The target is a TcmI family type II polyketide cyclase from *Streptomyces triticagri*, possibly one domain of a longer protein. Enzymes of this family help fold and cyclize aromatic polyketide chains.

Target sequence: MPPRQPPGQRPGNRVVIVAKIKPGAEESVAGVFADSDATSLPKDIGVRERSLFALNDLYVHIVDFEHDARDAMKIAQQQSGFTDISRRLDPFITPYSPDWSSPADAMASRFYHWHVRD

The binder is a small protein of 93 residues.

Starting design: SEIERAAEIARETLDEVAREEGLTVLSSRIVSIHNGLVKILRVFELDGEEIYGMNWVFIDSPDPEAVREKARANARKFIRHVLENGDDPGAFV

Predicted complex (target, then binder):
Amino acid sequence: MPPRQPPGQRPGNRVVIVAKIKPGAEESVAGVFADSDATSLPKDIGVRERSLFALNDLYVHIVDFEHDARDAMKIAQQQSGFTDISRRLDPFITPYSPDWSSPADAMASRFYHWHVRD
Amino acid sequence: SEIERAAEIARETLDEVAREEGLTVLSSRIVSIHNGLVKILRVFELDGEEIYGMNWVFIDSPDPEAVREKARANARKFIRHVLENGDDPGAFV
């Protein structure tokens, strides 16, 4: 049985992002990512899978990377396509708190992890 | 414009704080300004490594001193995170 992960640690290959989404913006937000995902960007970063969820004004974005998420995000931030996504989301996605100072504040902490053994 | 001036003050203030904390600022660039939220992409050097980070600075007053105070608090919080974790906030989307 894998050990319980200490509070505040990031997931290995998975990132979970939480924010606010403007009601009715789901199609627009999906379009931003669909445009980006049609380019080489997800392959360049090492994205395996992306899922976007909305519940009322809650936005949840789950990204699974082929490799370590920290390394992937470091590469992503060097890409102009990544900053274009951030800009295009401005009308639709906002931080949950005005006290947040960076995207890291939007990343959920995994405080429990279990998996079936092979 | 007034908001563009405030955003530039915020960017300059963030860089000043980084230098005070011993980081070398390789670049800083305003990515967007929307509804008072300024997104600034920054590249630092620390101990021979490049560290990328994006700051979110919410500007709710055009007063330069208020902007500087907010930017300083934002910068110190961000830099503490970088120093503790040795890396940058992830790609938000």

The starting design lies on the target with three strands, its second helix and its C-terminal tail. In the strands, the binder's Trp56 sits among the target's Pro95, Trp100, Ser102, Pro103 and Ala106, while Lys39 pairs with Asp90 and hydrogen-bonds to Ser86. On the helix, Lys77 forms a salt bridge with the target's Asp105. One awkward spot is Arg29, which lies close to the target's Arg87, a like charge.

Everything here, structures and binding outcomes alike, is computed and not measured. Each design below changes the reference, meaning the best design so far, and replaces it only if it is predicted to bind better.

## Design 1: positions 81 and 92

The mutations are glutamine in place of His81, on the second helix, and proline in place of Phe92, in the C-terminal tail. His81 packs against the target's Ala104, and Phe92 against its Pro103.

The predicted effect of this pair on binding is favorable, by a clear margin. Both mutations are carried forward. Gln81 only grazes Ser101, Ser102 and Asp105, while Pro92 now rests on the target's Phe82 and Ile85. The binder's Met54 also reaches Phe82. The new nonpolar contacts around Phe82 may explain the gain, though the two changes are not separated.

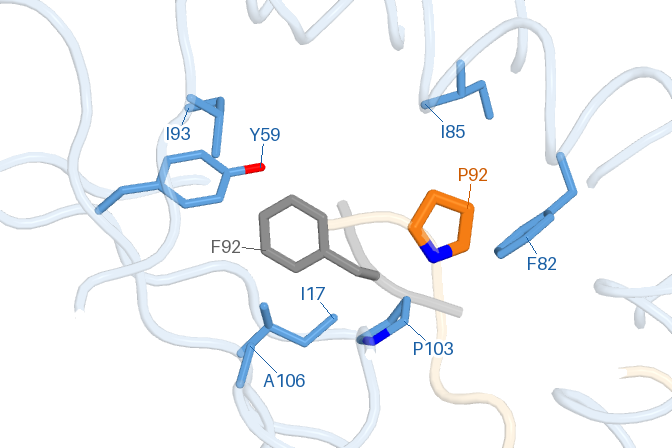
Proline in place of Phe92 (old side chain gray, new one orange, target residues blue), near the target's Phe82, Ile85 and Pro103. Here and below, any dashes link polar atoms that lie close in one sampled model; the text goes by what most predictions agree on, which may be fewer bonds.

## Design 2: positions 56 and 92

The mutations are arginine in place of Trp56, in the third strand, and alanine in place of Pro92. Trp56 packs on the target's Pro95, Trp100, Ser102 and Pro103 and shares a backbone hydrogen bond with Ser101. Pro92 covers Phe82 and Ile85.

The binder bearing these mutations is predicted to underperform the reference by a wide margin, so the reference stays. Arg56 keeps the backbone bond and touches Trp100 and Ser101, but leaves both prolines. Ala92 has no steady contact, and Met54 loses Phe82 and Pro103. A charged side chain is probably a poor substitute for a large aromatic one here.

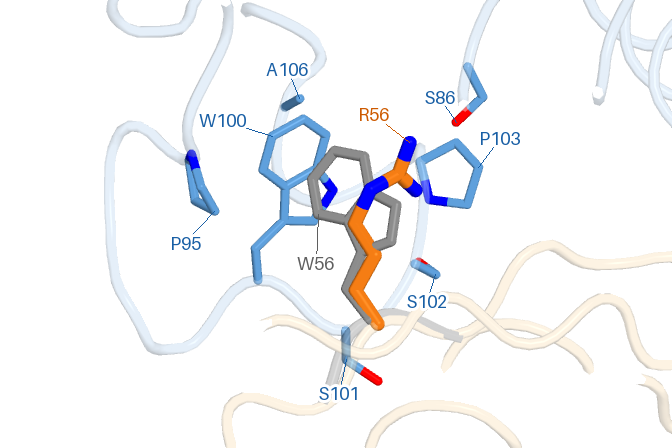
Arginine in place of Trp56, with the target's Pro95, Trp100, Ser101 and Pro103.

## Design 3: positions 56 and 92

The mutations are glutamine in place of Trp56 and tryptophan in place of Pro92. The old residues are the same two as before: Trp56 among the target's prolines and Trp100, and Pro92 on Phe82 and Ile85.

With the reference as the baseline, this pair is predicted to lower affinity for the target, and by a lot. It is not adopted. Gln56 hydrogen-bonds to Trp100 and still touches Ser102 and Pro103, but no longer Pro95. Trp92 packs on Ile45, Met73, Ala76 and Phe82. Met54 again loses Phe82 and Pro103, and Phe58 loses Pro95. The added bulk at position 92 apparently does not make up for a smaller, polar residue at 56.

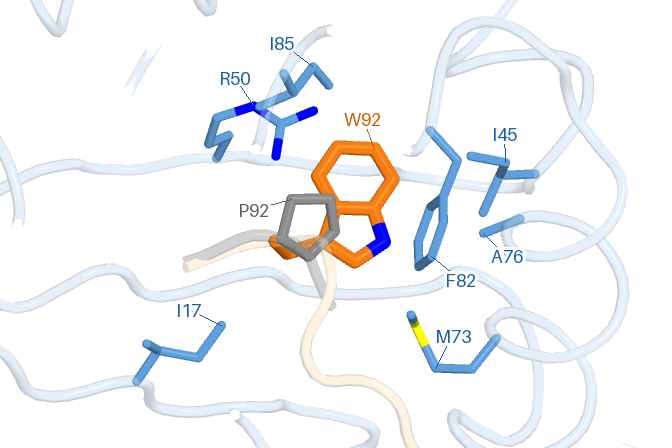
Tryptophan in place of Pro92, with the target's Ile45, Met73, Ala76 and Phe82.

## Design 4: positions 39 and 81

The mutations are arginine in place of Lys39, in the second strand, and valine in place of Gln81. Lys39 forms a salt bridge with the target's Asp90 and hydrogen-bonds to Ser86, at both its side chain and its backbone. Gln81 makes only light contact with Ser101, Ser102 and Asp105.

The predicted effect on binding is strongly detrimental, and the reference is unchanged. Arg39 keeps the salt bridge but loses both bonds to Ser86. Val81 has no steady contact. Elsewhere, Ser32 comes off Arg87, and Pro89 comes off Lys74 and Gln77. Since the positive charge is preserved, charge alone cannot account for the drop; the lost bonds to Ser86 may contribute.

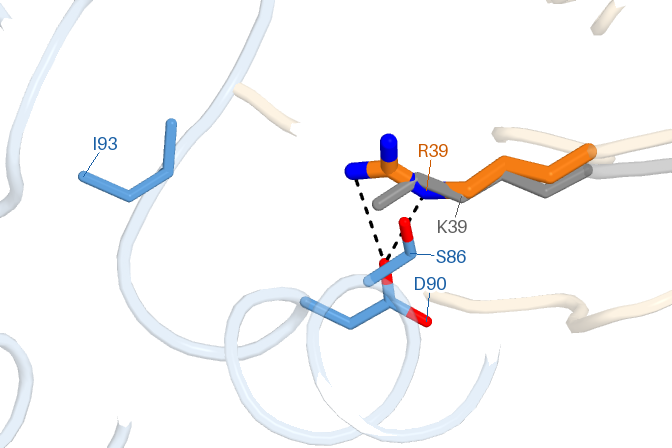
Arginine in place of Lys39, with the target's Ser86 and Asp90.

## Design 5: positions 39 and 91

The mutations are valine in place of Lys39 and threonine in place of Ala91, in the tail. Lys39 holds Asp90 and Ser86 as described above, and Ala91 packs on the target's Met73.

The binder bearing these mutations is predicted to fall far short of the reference, which stays in place. The model does not settle on a reliable placement for this design, so its new contacts cannot be read. One likely factor is that valine, being uncharged, cannot pair with Asp90.

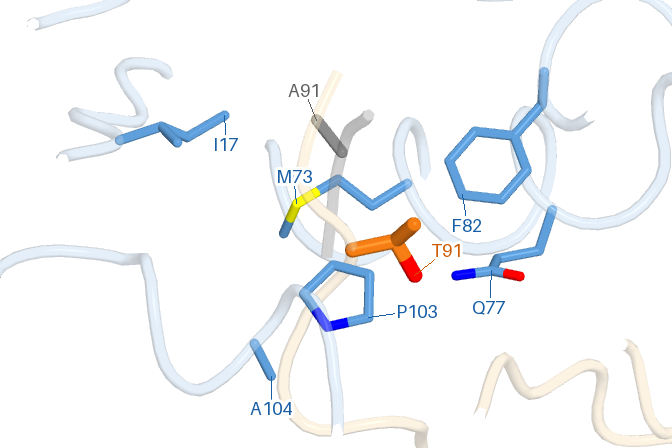
Threonine in place of Ala91, laid onto the earlier design's pose, with the target's Met73, Phe82 and Pro103.

## Design 6: positions 52 and 93

The mutations are leucine in place of Tyr52, in the third strand, and glutamate in place of Val93, the last residue. Tyr52 packs on the target's Gln77 and Gln78. Val93 packs on Ile17, Tyr59 and Ile93, and its backbone hydrogen-bonds to Tyr59 and His61.

With the reference as the baseline, this pair is predicted to lower affinity clearly, so neither change is kept. Leu52 touches Gln77 alone. Glu93 keeps the backbone bonds and Ile93 but loses its packing on Ile17 and Tyr59. A charged side chain probably suits this largely nonpolar patch poorly.

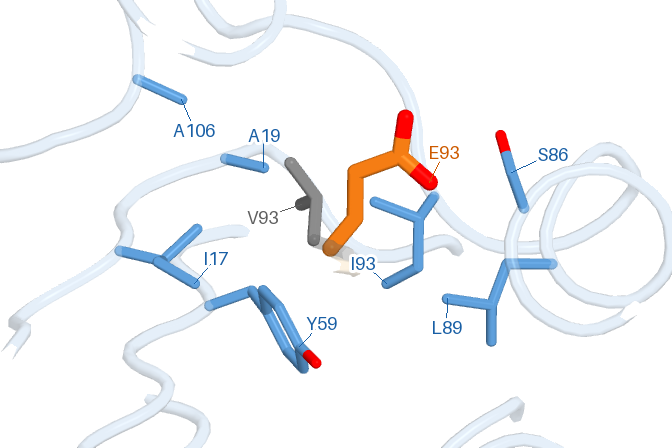
Glutamate in place of Val93, with the target's Ile17, Tyr59 and Ile93.

## Design 7: positions 41 and 88

The mutations are phenylalanine in place of Leu41, in the second strand, and serine in place of Asp88, in the loop after the second helix. Leu41 lightly touches the target's Gln77 and Thr83, and Asp88 lightly touches Arg70 and Ala104.

The predicted effect on binding is favorable, again by a clear margin. Both mutations join the reference. Phe41 packs on Gln77, Phe82 and Thr83, and the backbone of residue 88 now hydrogen-bonds to Gln77. Arg29 gains a hydrogen bond to Thr83 and Trp56 gains Ala106, while Lys39 gives up its bond to the Ser86 side chain and Pro89 leaves Lys74 and Gln77. The larger aromatic ring at 41 plausibly helps, but the serine may share the credit.

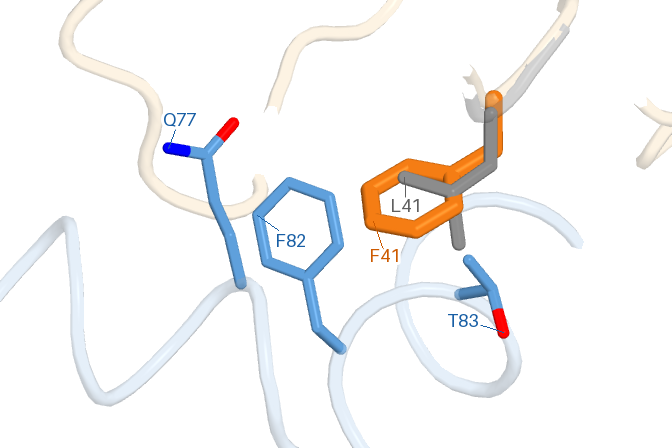
Phenylalanine in place of Leu41, with the target's Gln77, Phe82 and Thr83.

## Design 8: positions 58 and 85

The mutations are glutamine in place of Phe58, in the third strand, and leucine in place of Asn85, at the end of the second helix. Phe58 packs on the target's Pro95 and Pro98; Asn85 just grazes Arg70.

The binder bearing these mutations is predicted to underperform the reference clearly, and is set aside. Gln58 only brushes Pro98, and Leu85 touches Arg70 as lightly as asparagine did. Trp56 loses Ala106, and Val93 loses Ile17 and Tyr59. A polar side chain is likely a weaker partner for the two prolines.

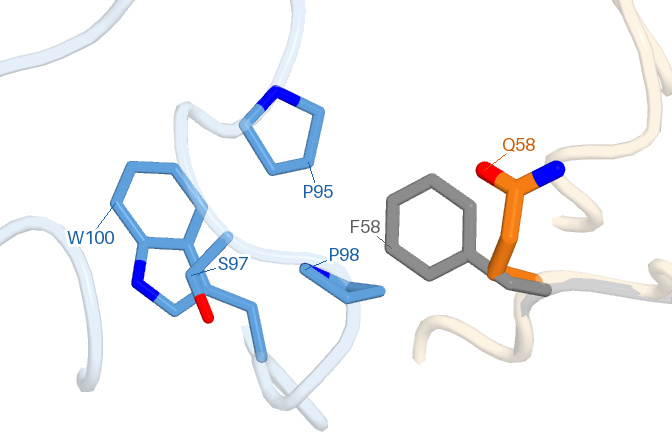
Glutamine in place of Phe58, with the target's Pro95 and Pro98.

## Design 9: positions 29 and 50

The mutations are glutamine in place of Arg29, in the first strand, and asparagine in place of Glu50, in the third. Arg29 hydrogen-bonds to the target's Thr83, and Glu50 lies lightly against Lys74.

With the reference as the baseline, this pair is predicted to keep affinity about level, and the reference remains. Neither new residue has a steady contact with the target. Tyr52 gains a backbone hydrogen bond to Gln77, while Val93 loses Tyr59. The contacts given up at 29 and 50 probably contribute little, although a small loss and a small gain could be cancelling out.

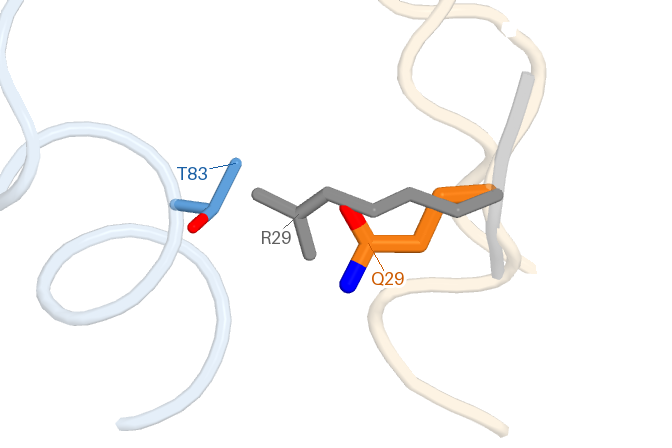
Glutamine in place of Arg29, with the target's Thr83.

## Design 10: positions 31 and 87

The mutations are threonine in place of Val31, in the first strand, and lysine in place of Asp87, in the loop after the second helix. Val31 packs on the target's Thr83, and Asp87 forms a salt bridge with Arg70.

The predicted effect on binding is detrimental, to a clear degree, so the reference holds. Thr31 still packs on Thr83. Lys87 merely grazes Ala104, and the salt bridge is gone. Arg29 loses Thr83, Trp56 loses Ala106, and Ser88 loses its backbone bond to Gln77. Placing a positive charge where a negative one faced Arg70 is a plausible cause.

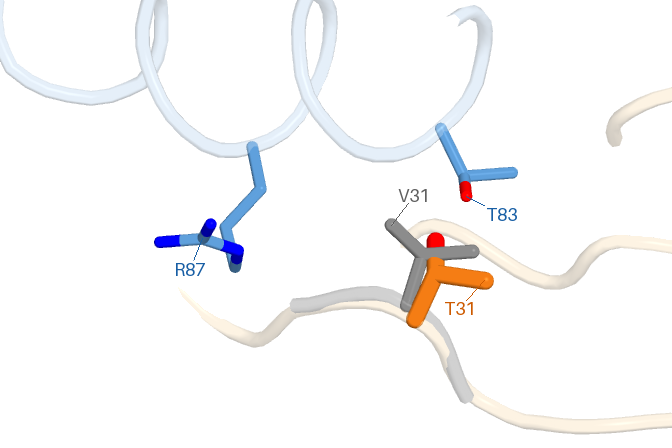
Threonine in place of Val31, with the target's Thr83 and Arg87.

## Design 11: positions 52 and 54

The mutations are phenylalanine in place of Tyr52 and threonine in place of Met54, both in the third strand. Tyr52 packs on the target's Gln77 and Gln78, and Met54 on Phe82 and Pro103.

The binder bearing these mutations is predicted to do far worse than the reference, and is dropped. Phe52 keeps both glutamines. Thr54 touches Gln77, Ser101, Ser102 and Pro103 only lightly and misses Phe82. Phe41 also leaves Phe82, Asp87 loses Arg70, and Arg29 sits near the like-charged Arg87 again. The shorter, more polar threonine is the likelier weak point, since Phe52 holds its contacts.

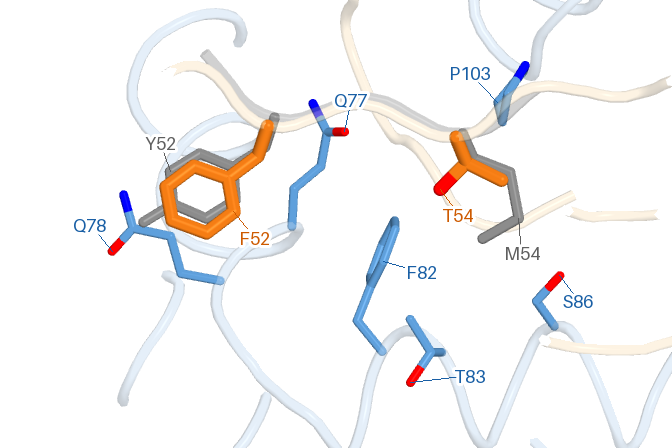
Threonine in place of Met54 and phenylalanine in place of Tyr52, with the target's Gln77, Gln78, Phe82 and Pro103.

## Design 12: positions 37 and 58

The mutations are phenylalanine in place of Leu37, in the second strand, and leucine in place of Phe58. Leu37 packs on the target's Pro95, and Phe58 on Pro95 and Pro98.

With the reference as the baseline, this pair is predicted to lower affinity clearly. The reference is kept. Phe37 still packs on Pro95, but Leu58 reaches only Pro98. Trp56 loses Ala106 and Val93 loses Tyr59. Replacing the aromatic ring at 58 with a smaller side chain may be what costs binding.

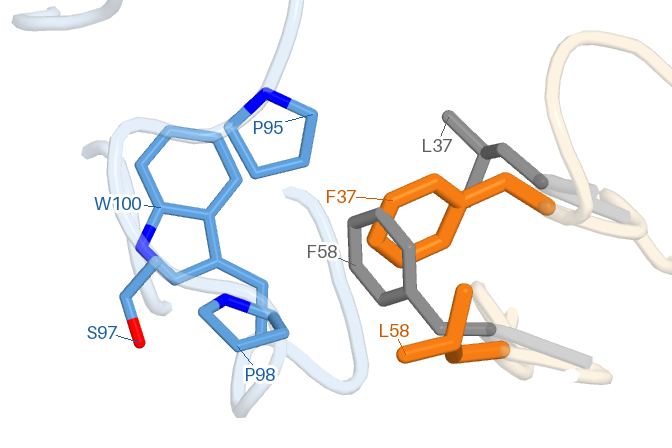
Leucine in place of Phe58 and phenylalanine in place of Leu37, with the target's Pro95 and Pro98.

## Design 13: positions 50 and 58

The mutations are arginine in place of Glu50 and leucine in place of Phe58. Glu50 lies lightly against the target's Lys74, and Phe58 packs on Pro95 and Pro98.

The predicted effect on binding is detrimental, clearly so, and neither mutation is carried forward. Neither Arg50 nor Leu58 holds a steady contact. Met54 gains Thr83 and Val93 gains Pro103, while Trp56 loses Ala106. Losing the aromatic contact with the prolines is a reasonable explanation, though arginine near Lys74 may also hurt.

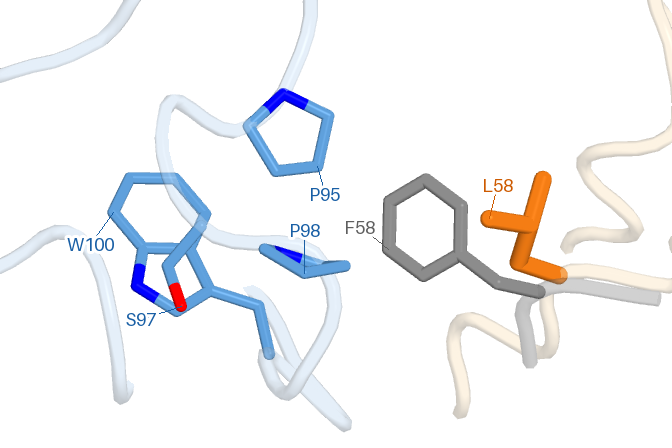
Leucine in place of Phe58, with the target's Pro95, Pro98 and Trp100.

## Design 14: positions 91 and 92

The mutations are proline in place of Ala91 and phenylalanine in place of Pro92, neighbors in the tail. Ala91 packs on the target's Met73, and Pro92 on Phe82 and Ile85.

The binder bearing these mutations is predicted to underperform the reference clearly, so the tail stays as it was. Yet Pro91 packs on Ile17, Met73, Pro103 and Met107, and Phe92 on Phe33, Ile45, Phe82 and Ile85. Lys39 also regains its bond to the Ser86 side chain. The contacts do not explain this result.

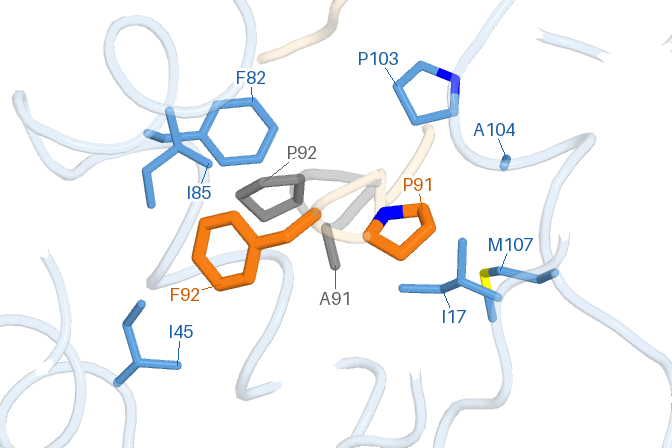
Phenylalanine in place of Pro92 and proline in place of Ala91, with the target's Ile17, Ile45, Phe82, Ile85 and Met107.

## Design 15: positions 29 and 74

The mutations are phenylalanine in place of Arg29 and aspartate in place of Asn74, on the second helix. Arg29 hydrogen-bonds to the target's Thr83, and Asn74 packs on Ser101.

With the reference as the baseline, this pair is predicted to hold affinity about level, and the reference does not change. Phe29 just grazes Thr83, and Asp74 still packs on Ser101. Asn55 gains a hydrogen bond to the backbone of Ser101, while Trp56 loses Ala106. Aspartate is close in size to asparagine, which fits the contact it keeps.

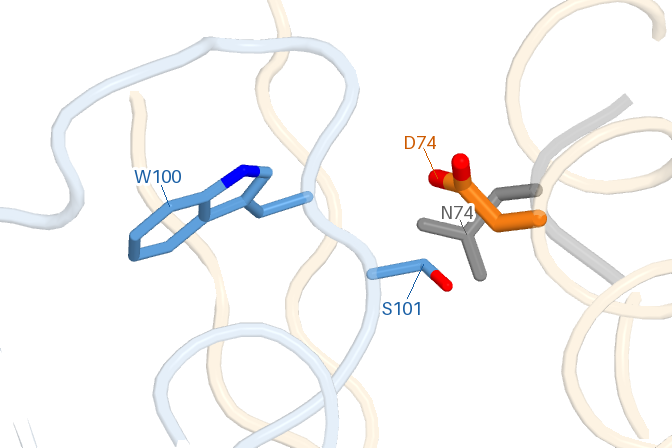
Aspartate in place of Asn74, with the target's Trp100 and Ser101.

## Design 16: positions 52 and 58

The mutations are phenylalanine in place of Tyr52 and tryptophan in place of Phe58. Tyr52 packs on the target's Gln77 and Gln78, and Phe58 on Pro95 and Pro98.

The predicted effect on binding is neutral, and the reference stands. Phe52 keeps both glutamines, and Trp58 packs on Thr94 as well as the two prolines. Both replacements are aromatic, which probably lets them stand in for the originals.

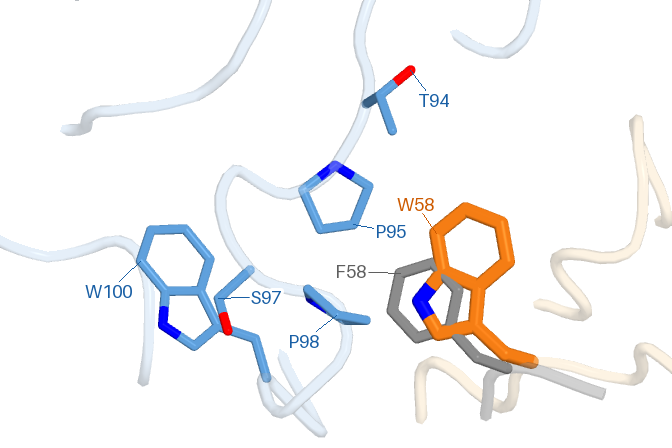
Tryptophan in place of Phe58, with the target's Thr94, Pro95 and Pro98.

## What this target wants from a binder

The best design overall is Design 7. It carries glutamine at 81, proline at 92, phenylalanine at 41 and serine at 88, and is predicted to bind far better than the starting design.

Best design: SEIERAAEIARETLDEVAREEGLTVLSSRIVSIHNGLVKIFRVFELDGEEIYGMNWVFIDSPDPEAVREKARANARKFIRQVLENGDSPGAPV

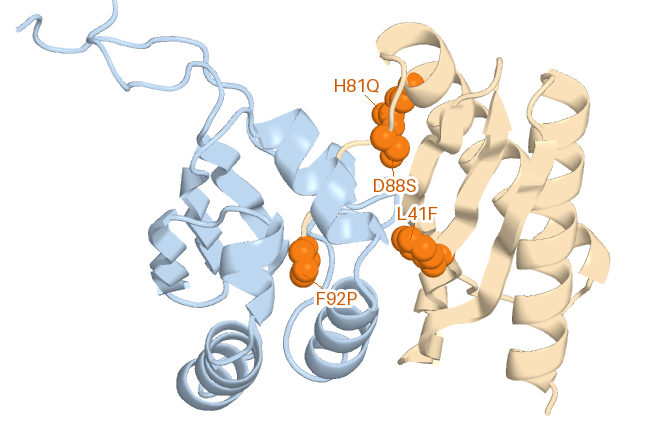
The whole complex of the best design, target pale blue and binder pale orange, with the side chains that differ from the start as orange spheres.

The predictions favor a broad aromatic and nonpolar center flanked by well-placed charges. Because mutations came in pairs, most of these lessons are likely, not proven.

Keep tryptophan at 56, against the target's Pro95, Trp100 and Pro103; both designs that put a polar or charged residue there fall far behind. Keep an aromatic residue at 58, facing Pro95 and Pro98: tryptophan is tolerated, while leucine and glutamine appear only in weaker designs. Position 54 seems to want a long nonpolar side chain such as methionine, and 41 a phenylalanine, both near Phe82. At 52, phenylalanine can probably replace tyrosine.

Keep lysine at 39, for Asp90 and Ser86; even arginine appears only in a much weaker design. An acidic residue at 87 suits Arg70. Lys77, which pairs with Asp105, is never varied, so its importance is untested.

In the tail, favor alanine at 91, proline at 92 and a nonpolar residue at 93. Bulkier residues at 92 can gain contacts without any predicted benefit, so more contact is not a goal in itself. Positions 29 and 74 look tolerant, as does 50 toward asparagine, which leaves them freer for other needs.

Above all, avoid placing charged or polar side chains against the target's prolines and nonpolar patches, and avoid positive charge near Arg70.